The target is a DUF2794 domain-containing protein from Alphaproteobacteria.

Target sequence: MSDTDPIYAAARGAELVRFPVAAKERISFDRQELREIFNLYGRKVVSGEWRDYALDFLKDRAVFSVFRRASEMPLYRIVKDPALARRQGTYAVITATGLVVKRGHELRNVLRVLDKPRLLVN

Starting nanobody, numbered sequentially rather than by an antibody scheme: QVQLVESGGGLVQAGGSLRLSCAASGFTFSDYNMAWFRRAPGKEREFVAAIMSIFVFIFYTDSVKGRFTISRDHAKNTVSLQMNSLRPEDTAVYYCAALRVLRLKLSEPSYWGQGTRVTVSA

This is the structural model for those sequences.
């Protein structure tokens, strides 16, 4: 079993910090948040569960949407909403039908609901 | 105008290596994720590898893991694919592709190169 997976080999030399510039009045994901999101995304693309994504920086929230195909409804949305920090947390995973699967203050913990092997309804 | 120009294809014996290169121009390189696709005779184009613009995330299709390495040089606006331990089933036309960082559609990249042919003889 090789630890020379290209992901490991490229991590040191290809780390980039440039994001598309968001409008000043927009909520965005920061570098660490995007790292956590794209780590999950990469595993799901390799497994074939996810294919396409969209990033949206809105006035009140940032949204990462994942799709089997971009022409379909999103499978999930990962939402950062700072106004909800005083309730049950800034971060949420939301289904296509709007069901909040998990909300919390720490993105890593919220994302773990998507990282588990699931046999649940699509 | 956008150009993606592949080079480095050719004829190689099974077990050999090739390095493909893709020179990009006409767009802001950091605004795009880069990927390689391939089309074998009689088949549809299939995803091979991608490297994200904003992070060191690299994905490979299962059949090339451990043999192919994608890399990216922002100073030279190039993306490369080092292909080792080549097999006859790797025979295909290889295409460089650019996908928007904010709206990634693996089935519909924003730009395509014209392709470079790789033939792996038994």
């Amino acid at each position: 079993m090789s630890d020379t997976d290209p992901i490991y080999a490229a991590a040191r030399g290809a780390e980039l910090v440039r994001f598309p510039v968001a409008a000043k009045e927009r909520i965005s994901f920061d570098r660490q948040e995007l790292r956590e999101i794209f780590n999950l995304y990469g595993r799901k693309v390799v497994s074939g569960e996810w294919r396409d994504y969209a990033l949206d920086f809105l006035k009140d929230r940032a949204v990462f949407s994942v799709f089997r195909r971009a022409s379909e409804m999103p499978l999930y949305r990962i939402v950062k909403d700072p106004a909800l920090a005083r309730r049950q947390g800034t971060y949420a995973v939301i289904t296509a039908t709007g069901l909040v699967v998990k909300r919390g203050h720490e993105l890593r913990n919220v994302l773990r609901v998507l990282d588990k092997p699931r046999l649940l309804v699509n | 105008q956008v150009q993606l120009v592949e080079s480095g294809g050719g004829l190689v014996q099974a077990g050999g290596s090739l390095r493909l290169s893709c020179a990009a121009s006409g767009f802001t390189f950091s605004d795009y994720n880069m990927a390689w696709f391939r089309r074998a005779p009689g088949k549809e184009r299939e995803f091979v590898a991608a490297i994200m613009s904003i992070f060191v995330f690299i994905f490979y299709t299962d059949s090339v893991k451990g043999r192919f390495t994608i890399s990216r040089d922002h100073a030279k606006n190039t993306v490369s694919l080092q292909m080792n331990s080549l097999r006859p089933e790797d025979t295909a036309v290889y295409y460089c592709a650019a996908l928007r960082v904010l709206r990634l559609k693996l089935s519909e990249p924003s730009y395509w190169g014209q392709g470079t042919r790789v033939t792996v003889s038994a």

All structures and binding changes here are computed predictions, not measurements.

## Mutant 1: L104N

In the starting design, our first reference, CDR3 residue L104 rests against target Y53 and shares a backbone hydrogen bond with it. Carrying L104N, the nanobody is predicted to be a far stronger binder.

N104 keeps both interactions and adds a hydrogen bond to target Y41, which a leucine side chain cannot make. That bond probably helps, although the pose also shifts. Binder K105 and S107 gain contacts with target D52 and binder L106 reaches target V45, while binder M52 leaves target Y53. This mutant becomes the reference.

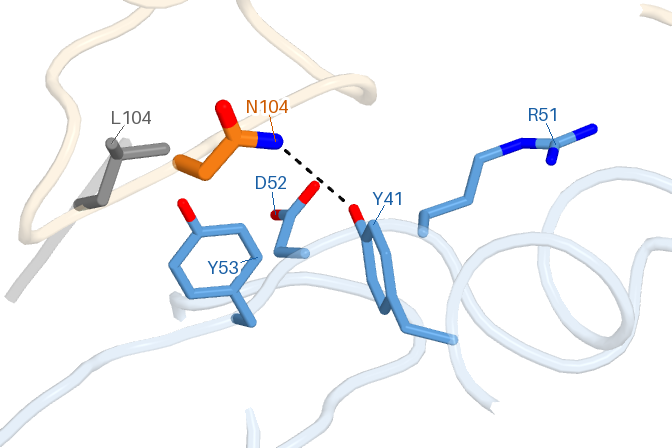
L104N, with the old side chain in gray, the new one in orange, and target Y41, R51, D52 and Y53 in blue. Only one of the repeated predictions is pictured each time, with dashes for its possible hydrogen bonds; a bond that most other predictions lack is treated as absent in the text.

## Mutant 2: S53K+K105H

Binder S53 hydrogen-bonds to target Y8, and binder K105 lies against target D52 and A70. The S53K+K105H variant is expected to lose a great deal of affinity.

It cannot be placed reliably on the target, so there are no new contacts to read. Losing a positive charge beside target D52 might hurt, but either edit could be responsible.

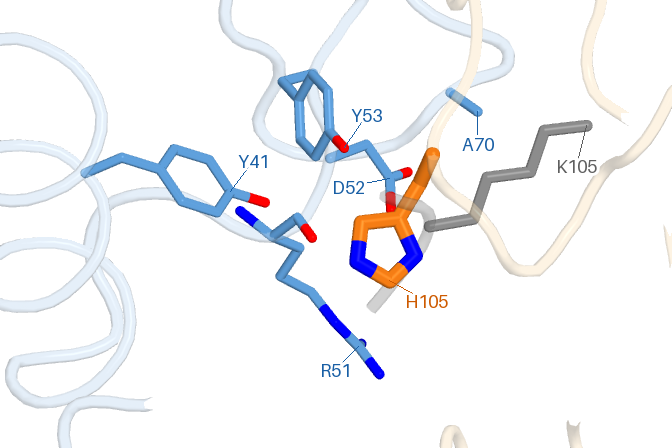
K105H with target Y41, R51, D52, Y53 and A70.

## Mutant 3: S107N

In CDR3, S107 hydrogen-bonds to target D52 through both backbone and side chain. In the S107N variant, predicted recognition of the target is poorer than in the reference.

N107 keeps those bonds and adds others to target R51 and the backbone of target R68. The contacts therefore don't explain the loss, a reminder that extra hydrogen bonds need not pay off.

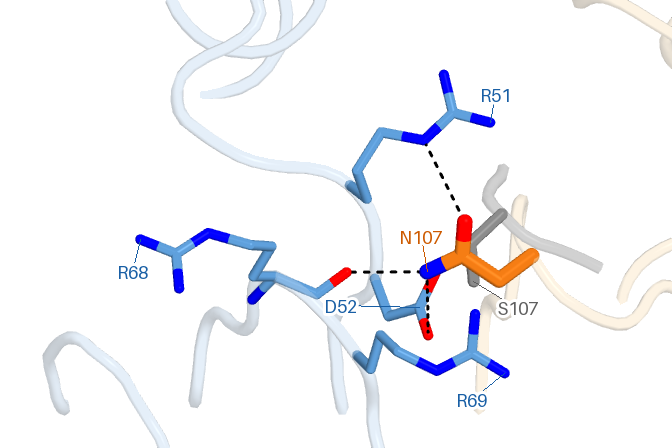
S107N with target R51, D52, R68 and R69.

## Mutant 4: S53T+K105R+L106V

Binder S53 bonds to target Y8, and binder K105 touches target D52 and A70. Its neighbour L106 sits against target V45 and R51, with a backbone bond to target D52. The computed verdict on S53T+K105R+L106V is a large loss.

T53 has no lasting partner, R105 keeps only target A70, and V106 keeps only its backbone bond. As the pose shifts, binder N104 loses its bond to target Y41, and binder S107 lets go of target D52. Valine may be too short here, though its effect isn't isolated.

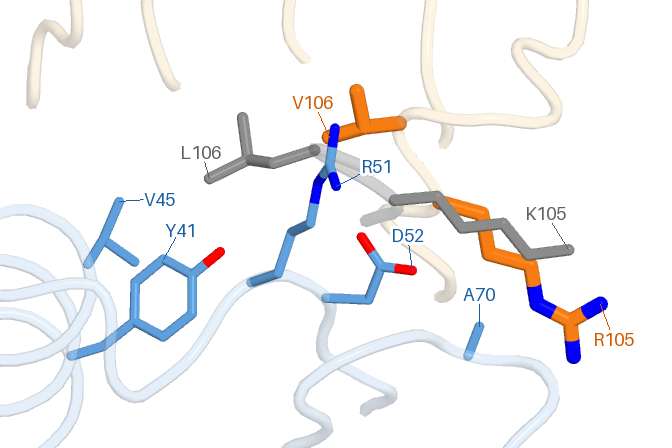
K105R+L106V with target Y41, V45, R51, D52 and A70.

## Mutant 5: F57L+L102Y+S107D

Binder F57 covers target F38 and N39, binder L102 packs and pairs backbones with target L55, and binder S107 bonds to target D52. Versus the reference, this variant is modelled as the weaker binder.

In a shifted pose, L57 moves to target Y41 and G42, and Y102 adds target F57. D107 forms a salt bridge with target R51 but sits near the negative target D52. That repulsion could contribute, as could packing lost at binder M52, K105 and L106.

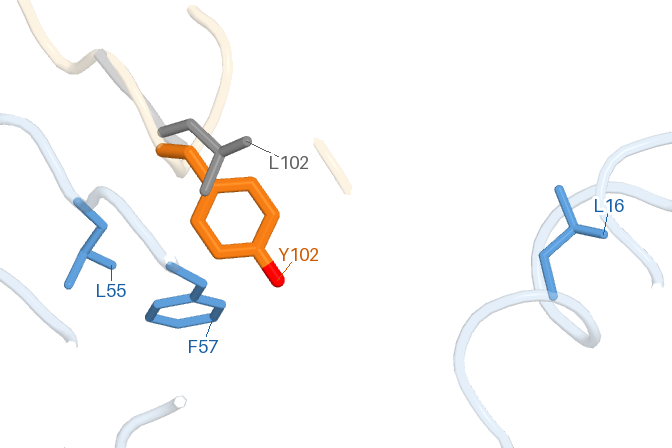
L102Y with target L16, L55 and F57.

## Mutant 6: F57M

The ring of binder F57, in CDR2, lies on target helix residues F38 and N39. With F57M, modelled binding appears diminished.

Methionine reaches the same residues, but the pose moves and binder F59 loses target V45. A flat, rigid ring probably seats this loop better than an aliphatic chain, which also fits the mutant containing F57L.

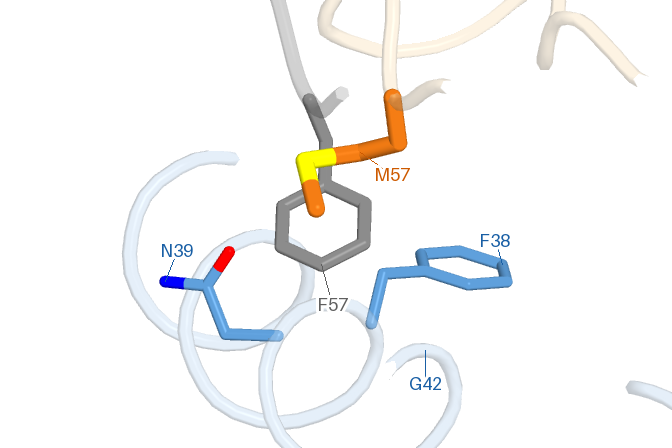
F57M with target F38, N39 and G42.

## Mutant 7: N33L+F59I+L106Y

N33 in CDR1 hydrogen-bonds to target Y53, and F59 in CDR2 covers target Y41, G42 and V45. Binder L106 contacts target V45, R51 and D52. Carrying N33L+F59I+L106Y, the nanobody is predicted to bind far more weakly than the reference.

No dependable pose emerges. Removing a polar partner while reshaping both side chains on target V45 may be too disruptive, but no single edit can be blamed.

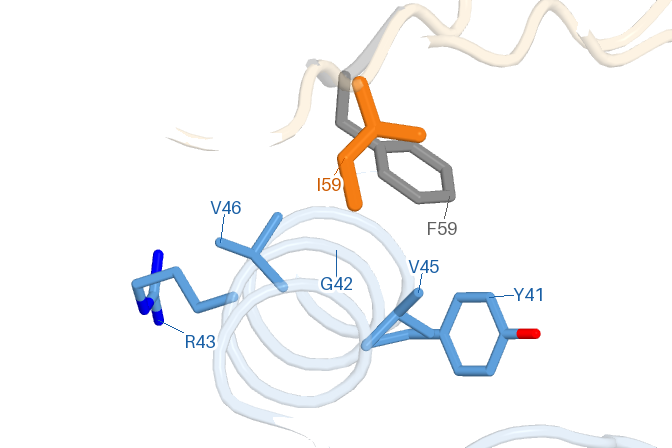
F59I, overlaid on the reference pose, with target Y41, G42, R43, V45 and V46.

## Mutant 8: M52F+I54L+I58T

In CDR2, M52 touches target F38, I54 grazes target L34 and L55, and I58 has no consistent contact. The M52F+I54L+I58T variant is expected to gain affinity.

F52 meets target F38, Y41 and Y53, an aromatic cluster spanning helix and strand. L54 only brushes target L34 and F38, and T58 remains unengaged. The new ring is the likeliest explanation, though it isn't tested alone. All three edits enter the reference.

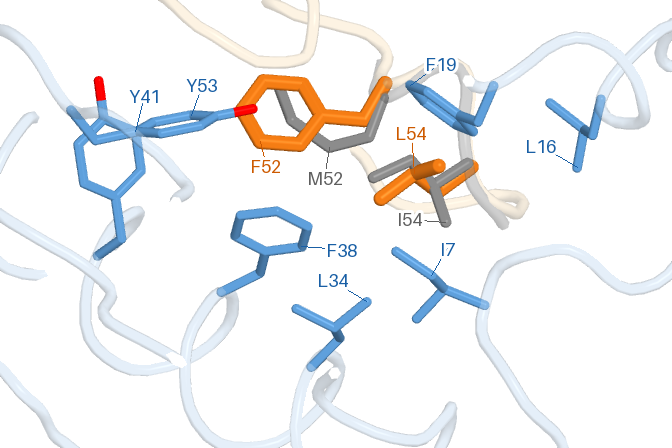
M52F+I54L with nearby target residues, including L34, F38, Y41 and Y53.

## Mutant 9: R100S

R100 lies in CDR3 but makes no lasting contact with the target. In the R100S variant, predicted recognition is about equal to that of the reference.

Serine finds no partner either, suggesting that this side chain contributes little. The reference keeps R100.

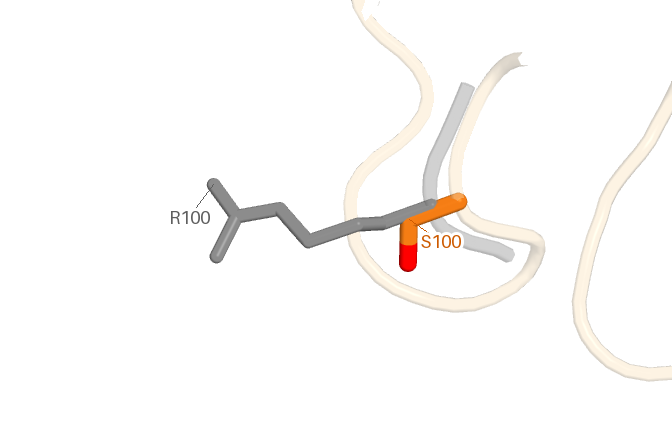
R100S, with no target residue near enough to draw.

## Mutant 10: S30Y+D31Q+F52V

S30 and D31 in CDR1 have no regular partners, while binder F52 sits among target F38, Y41 and Y53. For S30Y+D31Q+F52V, the predicted verdict is a large loss.

Y30 reaches target V17 and Q31 skims target R18. V52 retains only target F38, and binder N104 loses its bond to target Y41. Valine probably underfills the aromatic cluster, although the CDR1 edits could also matter.

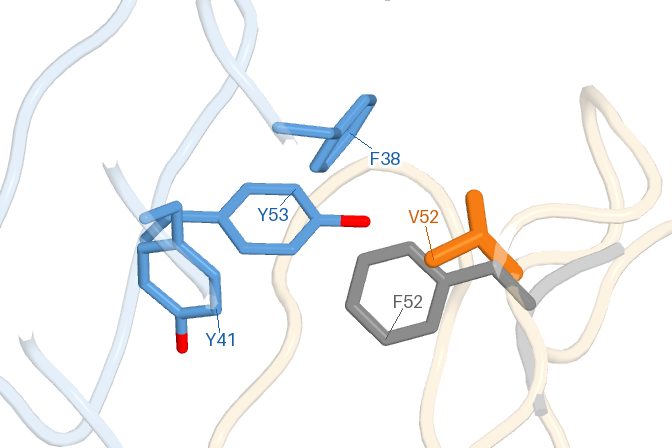
F52V with target F38, Y41 and Y53.

## Mutant 11: S53D+L102A

Binder S53 has no stable contact in this reference, and binder L102 packs and pairs backbones with target L55. Versus the reference, S53D+L102A is predicted to be the weaker binder.

A102 keeps the backbone bond but trades packing on target L55 for target F19, while binder L54 settles onto target L34. D53 stays unengaged. Less hydrophobic cover on the strand is a plausible cause, though the added charge can't be excluded.

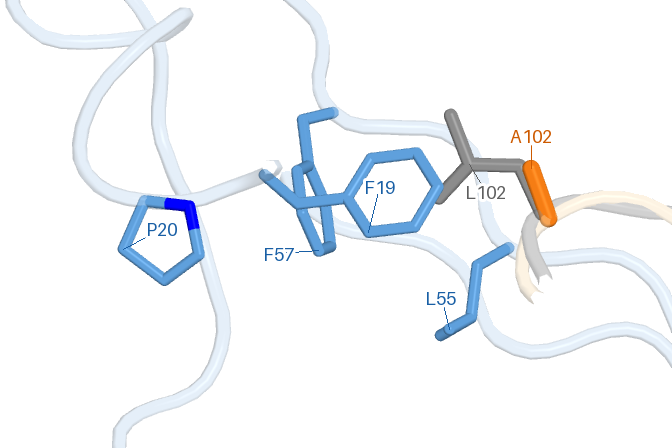
L102A with target F19, P20, L55 and F57.

## Mutant 12: D31K+R103I

Binder D31 has no persistent contact. Binder R103 lies on target A54, bonds to the backbone of target L55 and forms a salt bridge with target D56. With D31K+R103I, computed binding appears essentially unaffected.

K31 gains no partner, and I103 only grazes target Y53 and A54. The contacts don't explain this tolerance, but perhaps arginine's polar interactions barely repay the cost of shedding water. Neither edit is kept.

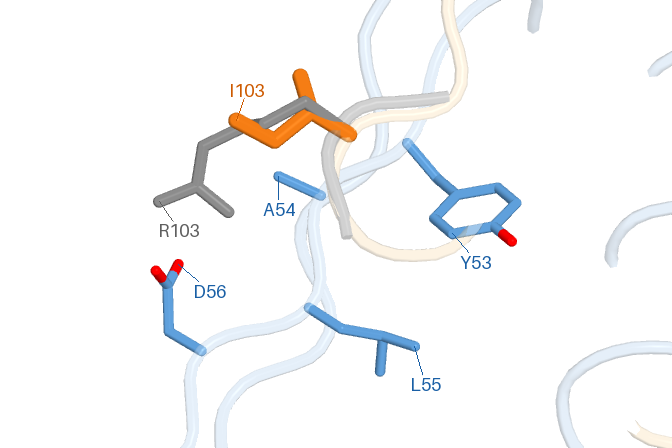
R103I with target Y53, A54, L55 and D56.

## Mutant 13: F55V+S110D

F55 in CDR2 leans on target L34, R35 and F38, while S110 in CDR3 has no regular partner. Carrying F55V+S110D, the nanobody is predicted to be a stronger binder than the reference.

V55 keeps those helix contacts and adds target R31. Binder L54 now packs against target L34, and binder L106 against target Y41. The smaller valine may let the binder sit closer, although D110 could act through its charge without a direct contact. Both edits join the reference.

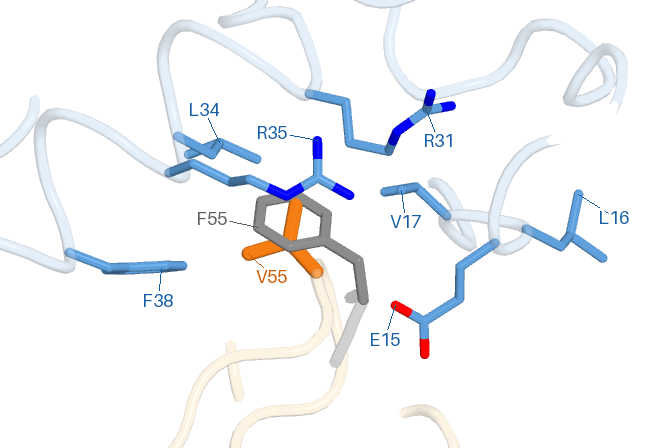
F55V with nearby target residues, including R31, L34, R35 and F38.

## Mutant 14: F57D+L106Y

Binder F57 rests on target F38 and N39. Binder L106 fits against target Y41, V45 and R51, with backbone bonds to target R51 and D52. The F57D+L106Y variant is expected to suffer a large drop in affinity.

Its placement is too uncertain to interpret. Aspartate probably suits the target's F38 ring poorly, and tyrosine may crowd the space that leucine fills.

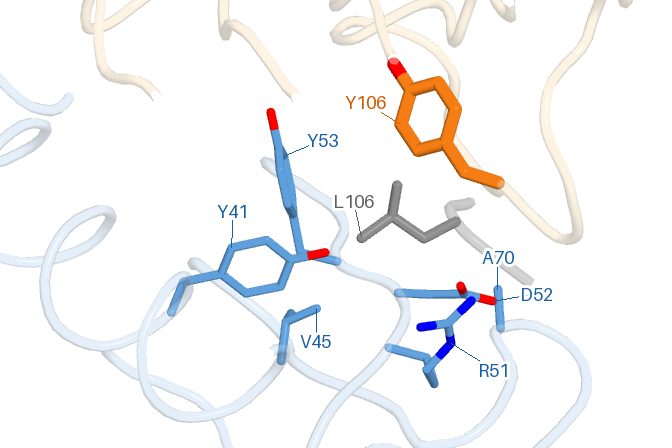
L106Y, overlaid on the reference pose, with target Y41, V45, R51, D52, Y53 and A70.

## Mutant 15: V56R+L106D

V56 in CDR2 has no lasting contact, while binder L106 nestles among target Y41, V45 and R51 and bonds to target D52. In the V56R+L106D variant, predicted recognition is far poorer than in the reference.

Again there is no trustworthy pose. Aspartate would put a charge on a largely hydrophobic patch beside target D52, a likely penalty, though V56R may contribute. The reference is unchanged.

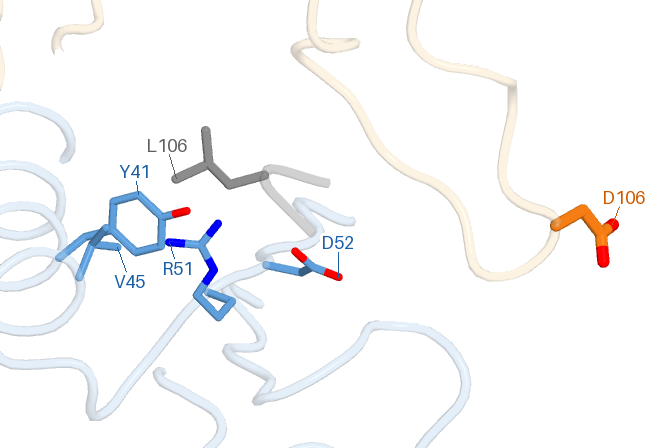
L106D, overlaid on the reference pose, with target Y41, V45, R51 and D52.

## What the predictions favor

The best design is mutant 13, which carries M52F+I54L+F55V+I58T+L104N+S110D and is predicted to bind far better than the start.

Final sequence: QVQLVESGGGLVQAGGSLRLSCAASGFTFSDYNMAWFRRAPGKEREFVAAIFSLVVFTFYTDSVKGRFTISRDHAKNTVSLQMNSLRPEDTAVYYCAALRVLRNKLSEPDYWGQGTRVTVSA

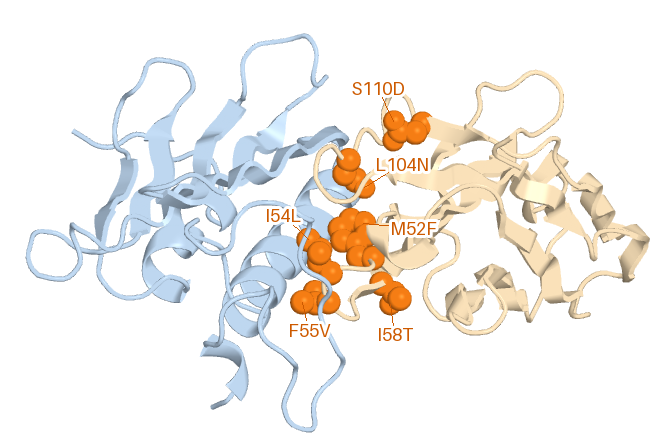
The final complex, with the target in pale blue, the binder in pale orange and side chains that differ from the start as orange spheres.

On the target's helical face, the predictions favor a hydrophobic CDR2. Binder F52 fills the cluster of target F38, Y41 and Y53, binder F57 covers target F38 and N39, and binder F59 extends to target V45. Near target L34, the smaller L54 and V55 of the binder suffice.

Along the target strand, they favor CDR3 backbone pairing with target Y53 and L55, supported by leucines at binder positions 102 and 106. Small polar side chains supply hydrogen bonds: binder N104 to target Y41, the best-supported single gain, binder N33 to target Y53, and binder S107 to target D52. Binder K105 also rests on target D52, while binder positions 31, 100 and 103 tolerate at least some change.

In the binder, the predictions argue against removing the ring at 57 or enlarging S107. Less certainly, because the edits come in combinations, they also disfavor shrinking F52 or L102 and replacing S53, K105 or L106.